The target is a family 2 glycosyl transferase from Sphingobacteriaceae.

Target sequence: MTAIKISIITVCYNAGATIERCIQSVVNQQHPGLEYIVIDGGSTDHTLPIINKYRQYITRFISEPDGGIYQAINKGLELATGDVIGILNADDQFAAGDILKQVGNAFVTQHCDVVYGDIDFVNADGRVTRRWRSGGYRHGAFNRGWMPPHPSFYALKKLYDNFGPYSNNYGTAADYELMLRFIHTHQSSVYYLPRVMVCMQIGGASNGNLKKRILAWKNDYRAMKTHGILWPALVLIIKPLRKLKQYLS

Starting nanobody, numbered sequentially along its chain: QVQLVESGGGMVQPGGSLRLSCAASGFTISDSFMHWVRRAPGKGPEWVSTIFPKSGATSYADSVEGRFTISRDNAKNTLYLQMNSLKPEDTALYYCAKDQIYDGGESSGYWGQGTQVTVSS

Predicted complex (target, then binder):
């Protein structure tokens, strides 16, 4: 019986400070069915020399100017041949050495379309400052402002084939829209893996710009309207409020 | 041998249109990510547009969205860029590019020699 094949897509641009620990965390999974795809947006710092140190572990590698993170992820999706797709951005890392084993086991044993779990947010010292504990999914949770953490989101490749890749229409909300589309709109079956799967670095989010924040809210609202969220204006308020508890653990 | 030959550049006034062509040989363009990239005087390369191999999906830089259209003719093995409502800031050397995929070996990206587009009154 062939091990389940998991495609991991890492996108990067000028990620010289973080890319090595990201790649090491993927390699350290030692998953027999790993397909590792790295999409670089034409980096000009030390990103490329670092990636080249690990070239033997990378199944597909593109380095060229691109149109940003979601275009880069969609390039990875076009190349992917695994049964399951996961995304690990260049400034993140897996939380433990057995995450892909746990994800693969979940898909095999639960016969689900989607697996998601938990994440920790860490500072430069490695200290956890926020904890996202997702809990199990029940239909309609998106109407109550719930969403899974995108770094933990694993889906069958056939969902991308059937329901489409990341949309260009939602700016920074493209990850929310995709998960909303797959889980809420198309009612894909989901399994909650109660594990911290990813350590996500704090910072680098340049969201002090008021216009960018307003645009992000508009894009969330448009995604909610498109996918039939019952009271989108209320959910737009509730969604960020639900995140406040991530700081209380 | 992979070759990419751009044509269709020239001088136009602001608001005008041009259609760029890129004749490809040595590979099938529908098997690769195909790109338009431009280099304005004194600047580095700027991605303009991409067409995806399997899906045929297209994407554009914010600066050209709504004005430029990438397309391909698989029978002629030719990539196109239709450029409308041209602005002086579109002045650049335009390159057709085949993806730079490392498939277990050395890098193999290819660029044409470029075709000049000049937008001025």
């Amino acid at each position: 019986m062939t091990a389940i094949k998991i495609s991991i897509i890492t996108v990067c641009y000028n990620a010289g400070a973080t890319i090595e620990r990201c790649i090491q965390s993927v390699v350290n999974q030692q998953h027999p069915g790993l397909e590792y795809i790295v999409i670089d947006g034409g980096s000009t710092d030390h990103t490329l020399p670092i990636i080249n140190k690990y070239r033997q572990y990378i199944t597909r590698f593109i380095s060229e100017p691109d149109g940003g993170i979601y275009q880069a992820i969609n390039k990875g999706l076009e190349l992917a041949t695994g049964d399951v797709i996961g995304i690990l951005n260049a400034d993140d890392q897996f939380a433990a050495g057995d995450i892909l084993k746990q994800v693969g086991n979940a898909f095999v044993t639960q016969h689900c379309d989607v697996v998601y779990g938990d994440i920790d947010f860490v500072n430069a010292d490695g200290r956890v400052t926020r904890r996202w504990r997702s809990g199990g999914y029940r239909h309609g949770a998106f109407n109550r402002g719930w969403m899974p953490p995108h770094p933990s989101f694993y889906a069958l490749k056939k969902l991308y084939d059937n329901f489409g890749p990341y949309s260009n229409n939602y700016g920074t909300a493209a990850d929310y829209e995709l998960m909303l589309r797959f889980i809420h709109t198309h009612q894909s079956s989901v399994y909650y893996l109660p594990r911290v799967m990813v350590c996500m670095q704090i910072g680098g989010a340049s969201n002090g710009n008021l216009k960018k924040r307003i645009l992000a809210w508009k894009n969330d609202y448009r995604a909610m309207k498109t996918h039939g969220i019952l009271w989108p204006a209320l959910v737009l308020i509730i969604k960020p409020l639900r995140k406040l508890k991530q700081y209380l653990s | 041998q992979v070759q990419l030959v751009e044509s269709g550049g020239g001088m136009v006034q602001p608001g005008g249109s041009l259609r760029l062509s890129c004749a490809a040989s040595g590979f099938t363009i529908s098997d690769s990510f195909m790109h338009w990239v431009r280099r304005a005087p004194g600047k580095g390369p700027e991605w303009v547009s991409t067409i995806f191999p399997k899906s045929g999906a297209t994407s554009y830089a914010d600066s050209v969205e709504g004005r430029f259209t990438i397309s391909r003719d698989n029978a002629k093995n030719t990539l196109y860029l239709q450029m409308n409502s041209l602005k002086p800031e579109d002045t650049a050397l335009y390159y057709c590019a085949k993806d730079q995929i490392y498939d277990g070996g050395e890098s193999s990206g290819y660029w044409g020699q470029g075709t000049q587009v000049t937008v001025s009154s």

All structures and outcomes here were computed, and none has been checked by experiment.

The first round tried D99K in the binder's CDR3, where the aspartate only grazed the target's E64. Predicted binding showed a loss relative to the parent, the best design so far. K99 lay against E64 and binder S59 settled against target Q71, but binder Y102 lost its backbone hydrogen bond with target F61. Despite its suitable charge, lysine may have been too long to fit without disturbing the loop.

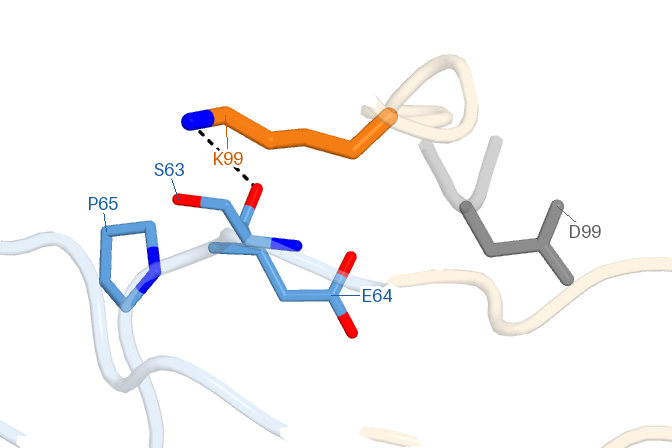
D99K beside target S63, E64 and P65, with the old side chain gray, the new one orange and target residues blue. Dashes in these pictures mark polar contacts in a single prediction; the text goes by what most predictions agree on, which may be fewer bonds.

G104W replaced a CDR3 glycine that brushed the target's R55. Predicted affinity was greatly reduced. The variant could not be placed reliably on the target. Glycine takes little room and permits unusual backbone angles, so tryptophan may have crowded the site or reshaped the loop.

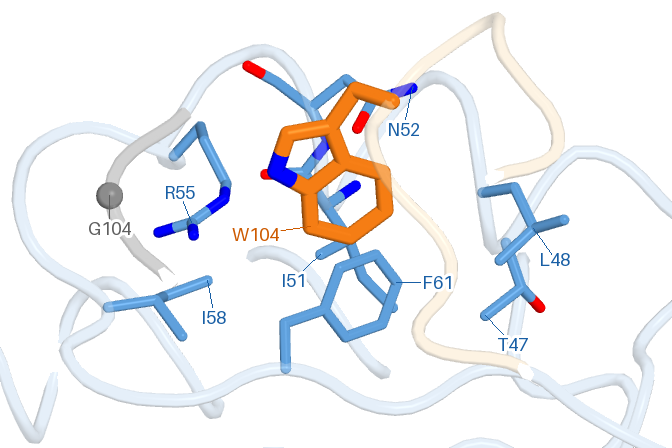
G104W laid onto the parent's pose, near target I51, N52, R55 and F61.

H35Q changed a CDR1 histidine that rested against the target's E64 and hydrogen-bonded to it. Benchmarked against the parent, the variant ranked far lower for predicted binding. No trustworthy complex emerged. A neutral amide may be a poorer partner for this carboxylate than histidine, which can take on a positive charge.

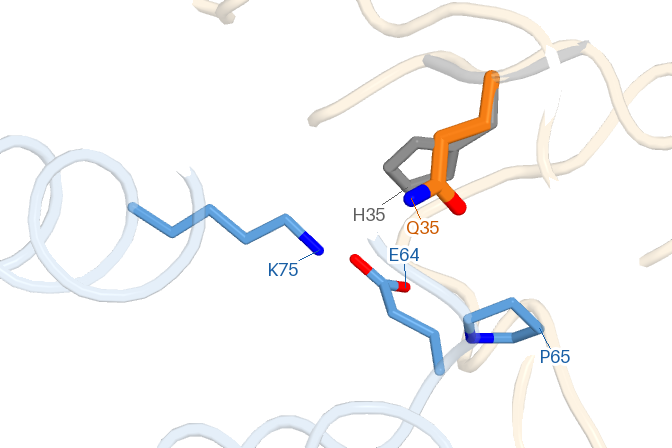
H35Q laid onto the parent's pose, near target E64, P65 and K75.

T50S trimmed a CDR2 threonine that hydrogen-bonded to the target's Q71. The variant's modelled affinity seemed far lower than the parent's. Its position on the target was uncertain. Serine retains the hydroxyl, so threonine's methyl group may have mattered for local packing.

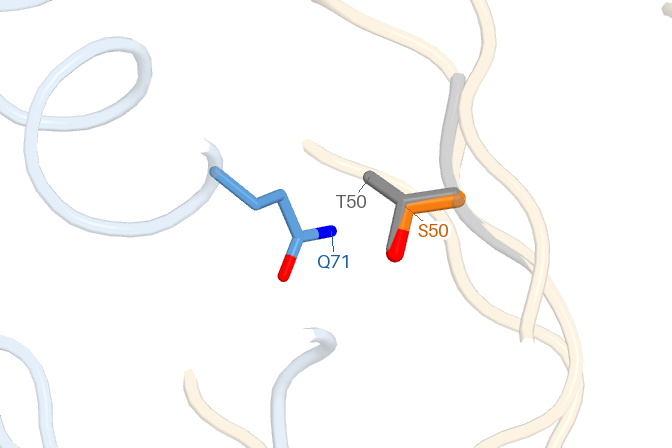
T50S laid onto the parent's pose, near target Q71.

Q100R altered a CDR3 residue whose backbone hydrogen-bonded to the target's E64. Per the model, it probably enhanced recognition of the target, and the variant became the parent. R100 made the same backbone bond, so the contacts did not explain the gain. Longer-range attraction to the acidic E64 is one possibility.

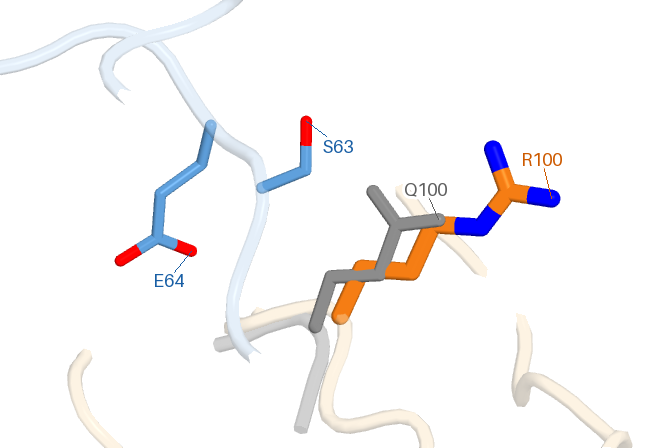
Q100R beside target S63 and E64.

F33H replaced a CDR1 phenylalanine nestled among the target's I62, K75, E78 and L79. With it, the prediction suggested, the binder might well bind far less avidly. No dependable binding mode was found. Isoleucine, leucine and the carbon stems of lysine and glutamate offer a greasy surface, which probably suits the more polar histidine poorly.

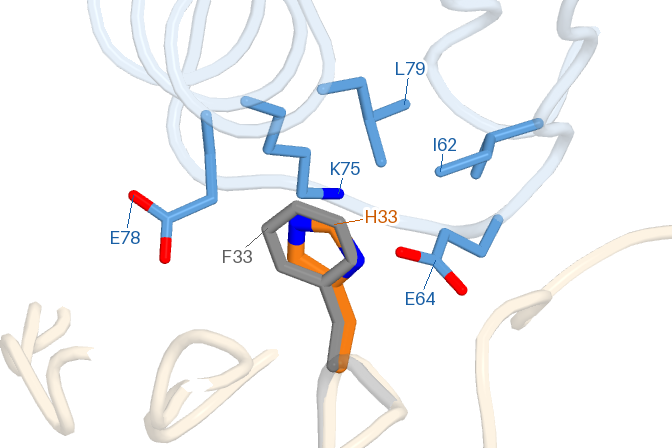
F33H laid onto the parent's pose, near target I62, K75, E78 and L79.

F52H made the same exchange in CDR2, where phenylalanine lay along the target helix bearing N74, K75 and E78. The result for computed binding was a large loss relative to the parent. The variant's placement was unresolved. Even polar residues have nonpolar stretches, and phenylalanine plausibly covered these better than a smaller, polar ring could.

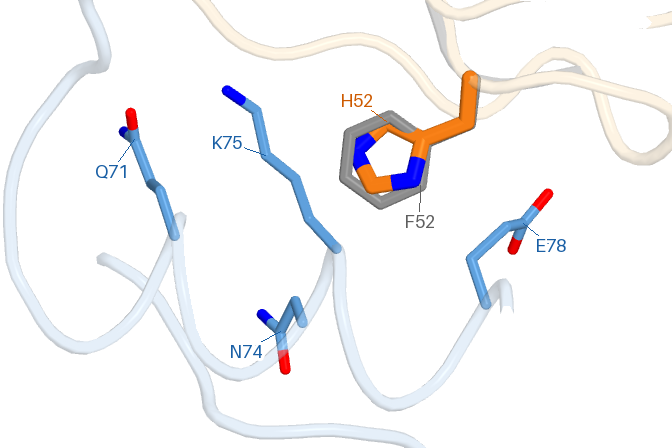
F52H laid onto the parent's pose, near target N74, K75 and E78.

D99S returned to the CDR3 aspartate that skimmed the target's E64. Predicted affinity improved, and the substitution was carried forward. S99 hydrogen-bonded to E64, although binder R100 lost its backbone bond to that residue. The likely benefit was the exchange of a repelling negative charge for a compact hydrogen-bond donor.

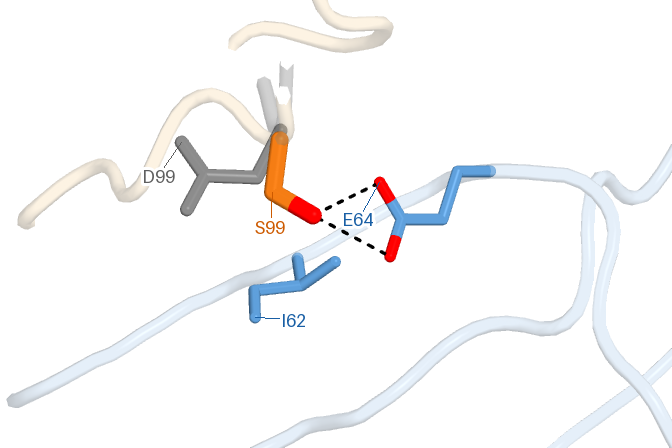
D99S beside target I62 and E64.

A57L enlarged a CDR2 alanine that had no consistent contact with the target. Set against the parent, the variant ranked higher for predicted binding and took its place. L57 just reached the target's N74 and P165. It may have covered a little more surface at the edge of the site, though such light contact is only a partial explanation.

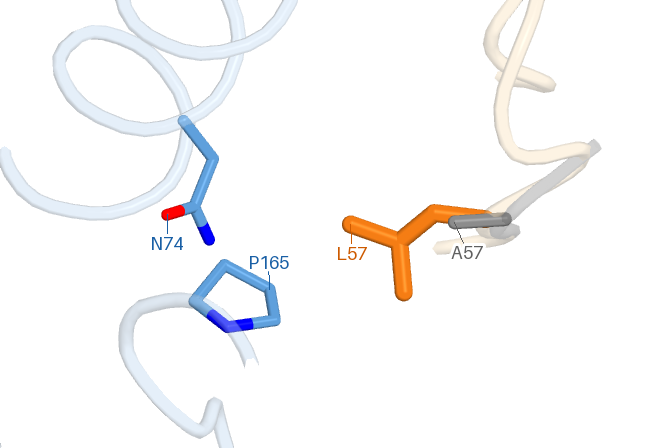
A57L beside target N74 and P165.

I101L changed a CDR3 isoleucine that leaned on the target's strand residues R60 and I62. Modelled affinity appeared about the same as the parent's, and isoleucine stayed. L101 kept the contact with I62 and traded target R60 for L79. The two isomers presumably buried comparable nonpolar surface.

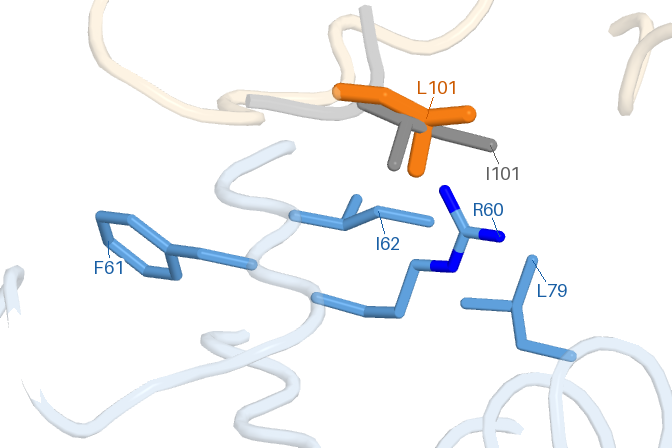
I101L beside target R60, F61, I62 and L79.

H35R replaced the CDR1 histidine that touched and hydrogen-bonded to the target's E64. According to the model, recognition of the target was probably enhanced, and this variant became the parent. R35 stayed against E64 and formed a salt bridge with it. At the target's Q71, binder T50 and S59 lost their hydrogen bonds and binder W47 its packing, while S59 gained a packing contact. The charge pair apparently outweighed those losses.

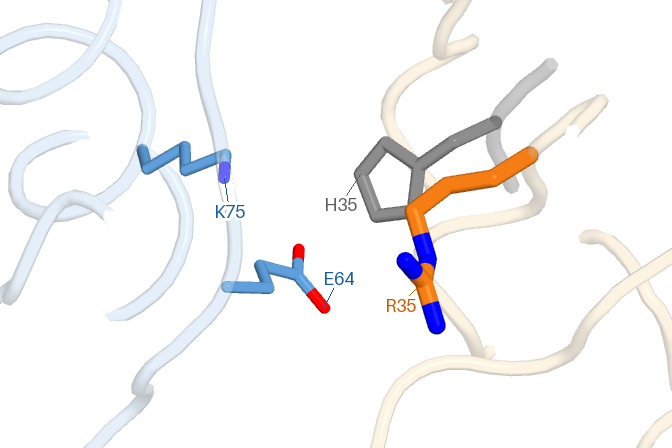
H35R beside target E64 and K75.

F33L removed the CDR1 ring seated on the target's I62, K75, E78 and L79. With this substitution, the binder was expected to bind much less avidly than the parent. Of those partners, L33 retained only K75, and binder W47 exchanged its contact with target P65 for one with Q71. Hydrophobicity alone seemed insufficient without the ring's reach and flat face.

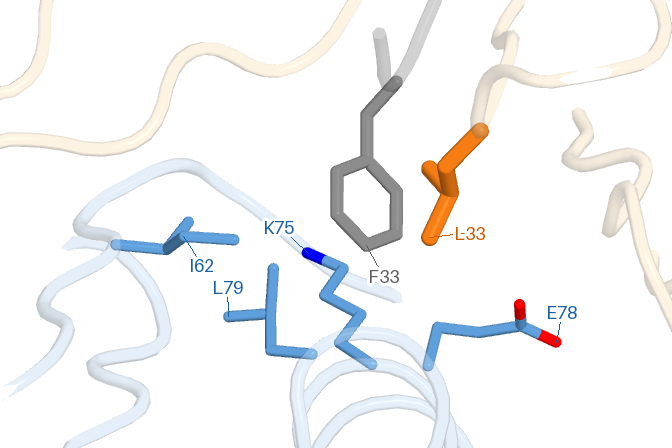
F33L beside target I62, K75, E78 and L79.

F33W put a larger aromatic group in place of the same phenylalanine, on the same target patch. Predicted binding showed a large loss relative to the parent. No convincing arrangement of the complex emerged. Taken with the histidine and leucine variants, this suggested a site closely matched to phenylalanine in size, shape and polarity.

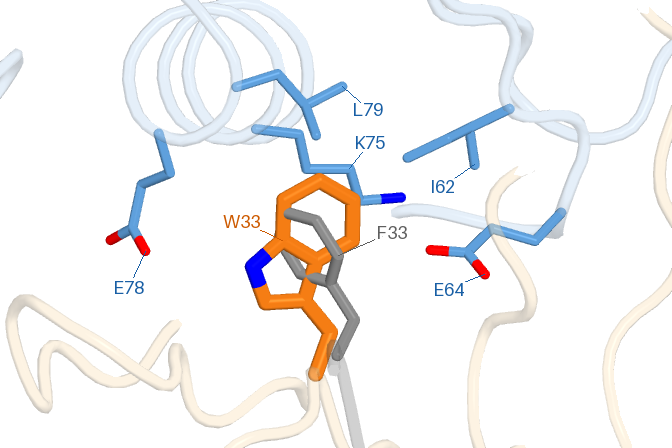
F33W laid onto the parent's pose, near target I62, K75, E78 and L79.

S99D put aspartate back where the binder's serine hydrogen-bonded to the target's E64. Computed affinity was sharply reduced, and serine was retained. The variant had no reliable placement. Aspartate would remove a donor and bring like charges together, perhaps also competing with E64 for the binder's R35.

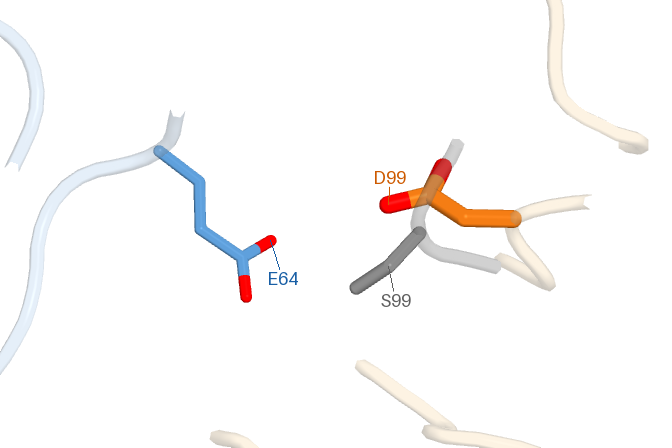
S99D laid onto the parent's pose, near target E64.

S99K exchanged that serine, with its hydrogen bond to target E64, for lysine. Compared with the parent, the variant ranked far lower for predicted binding. Its contacts could not be assigned with confidence. Lysine had now trailed both aspartate and serine here, suggesting that small size mattered more than complementary charge.

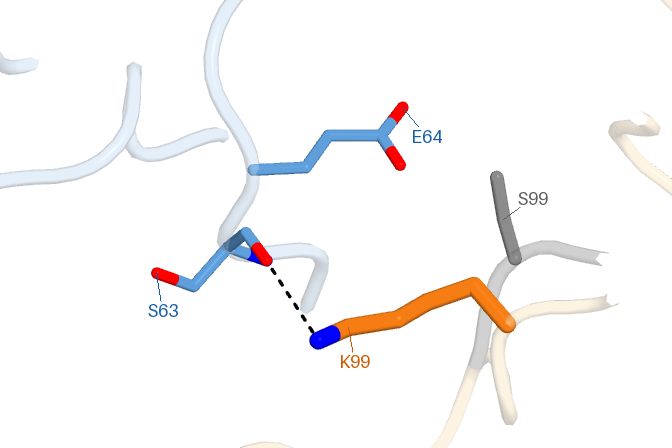
S99K laid onto the parent's pose, near target S63 and E64.

The best design overall carried H35R+A57L+D99S+Q100R. It ranked far above the starting nanobody for predicted binding, and its interface was modelled with confidence.

Final sequence: QVQLVESGGGMVQPGGSLRLSCAASGFTISDSFMRWVRRAPGKGPEWVSTIFPKSGLTSYADSVEGRFTISRDNAKNTLYLQMNSLKPEDTALYYCAKSRIYDGGESSGYWGQGTQVTVSS

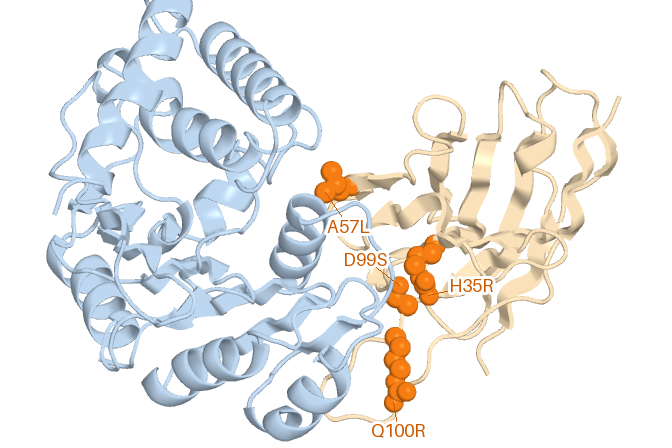
The final complex, with the target pale blue, the binder pale orange and the side chains of H35R+A57L+D99S+Q100R as orange spheres.

The predictions favor a binder that covers the target's I62 and the helical stretch from N74 to L79 with nonpolar side chains. On the binder, that means phenylalanine at 33 and 52, leucine at 57, and either isoleucine or leucine at 101. Around the target's E64, they favor a salt-bridging arginine at binder position 35, a small neutral donor such as serine at 99, and arginine over glutamine at 100.

Several binder residues that were never varied also carried the final modelled interface: W47 against the target loop from P65 to G67, P53 through S55 around target E78, S59 against target Q71, and Y102 paired by its backbone with target F61.

The predictions also favor keeping the binder's T50 and G104, although neither made a steady contact in the final complex. They argue against aspartate or lysine at 99, glutamine at 35, serine at 50, tryptophan at 104, histidine at 33 or 52, and even the hydrophobic leucine or tryptophan at 33.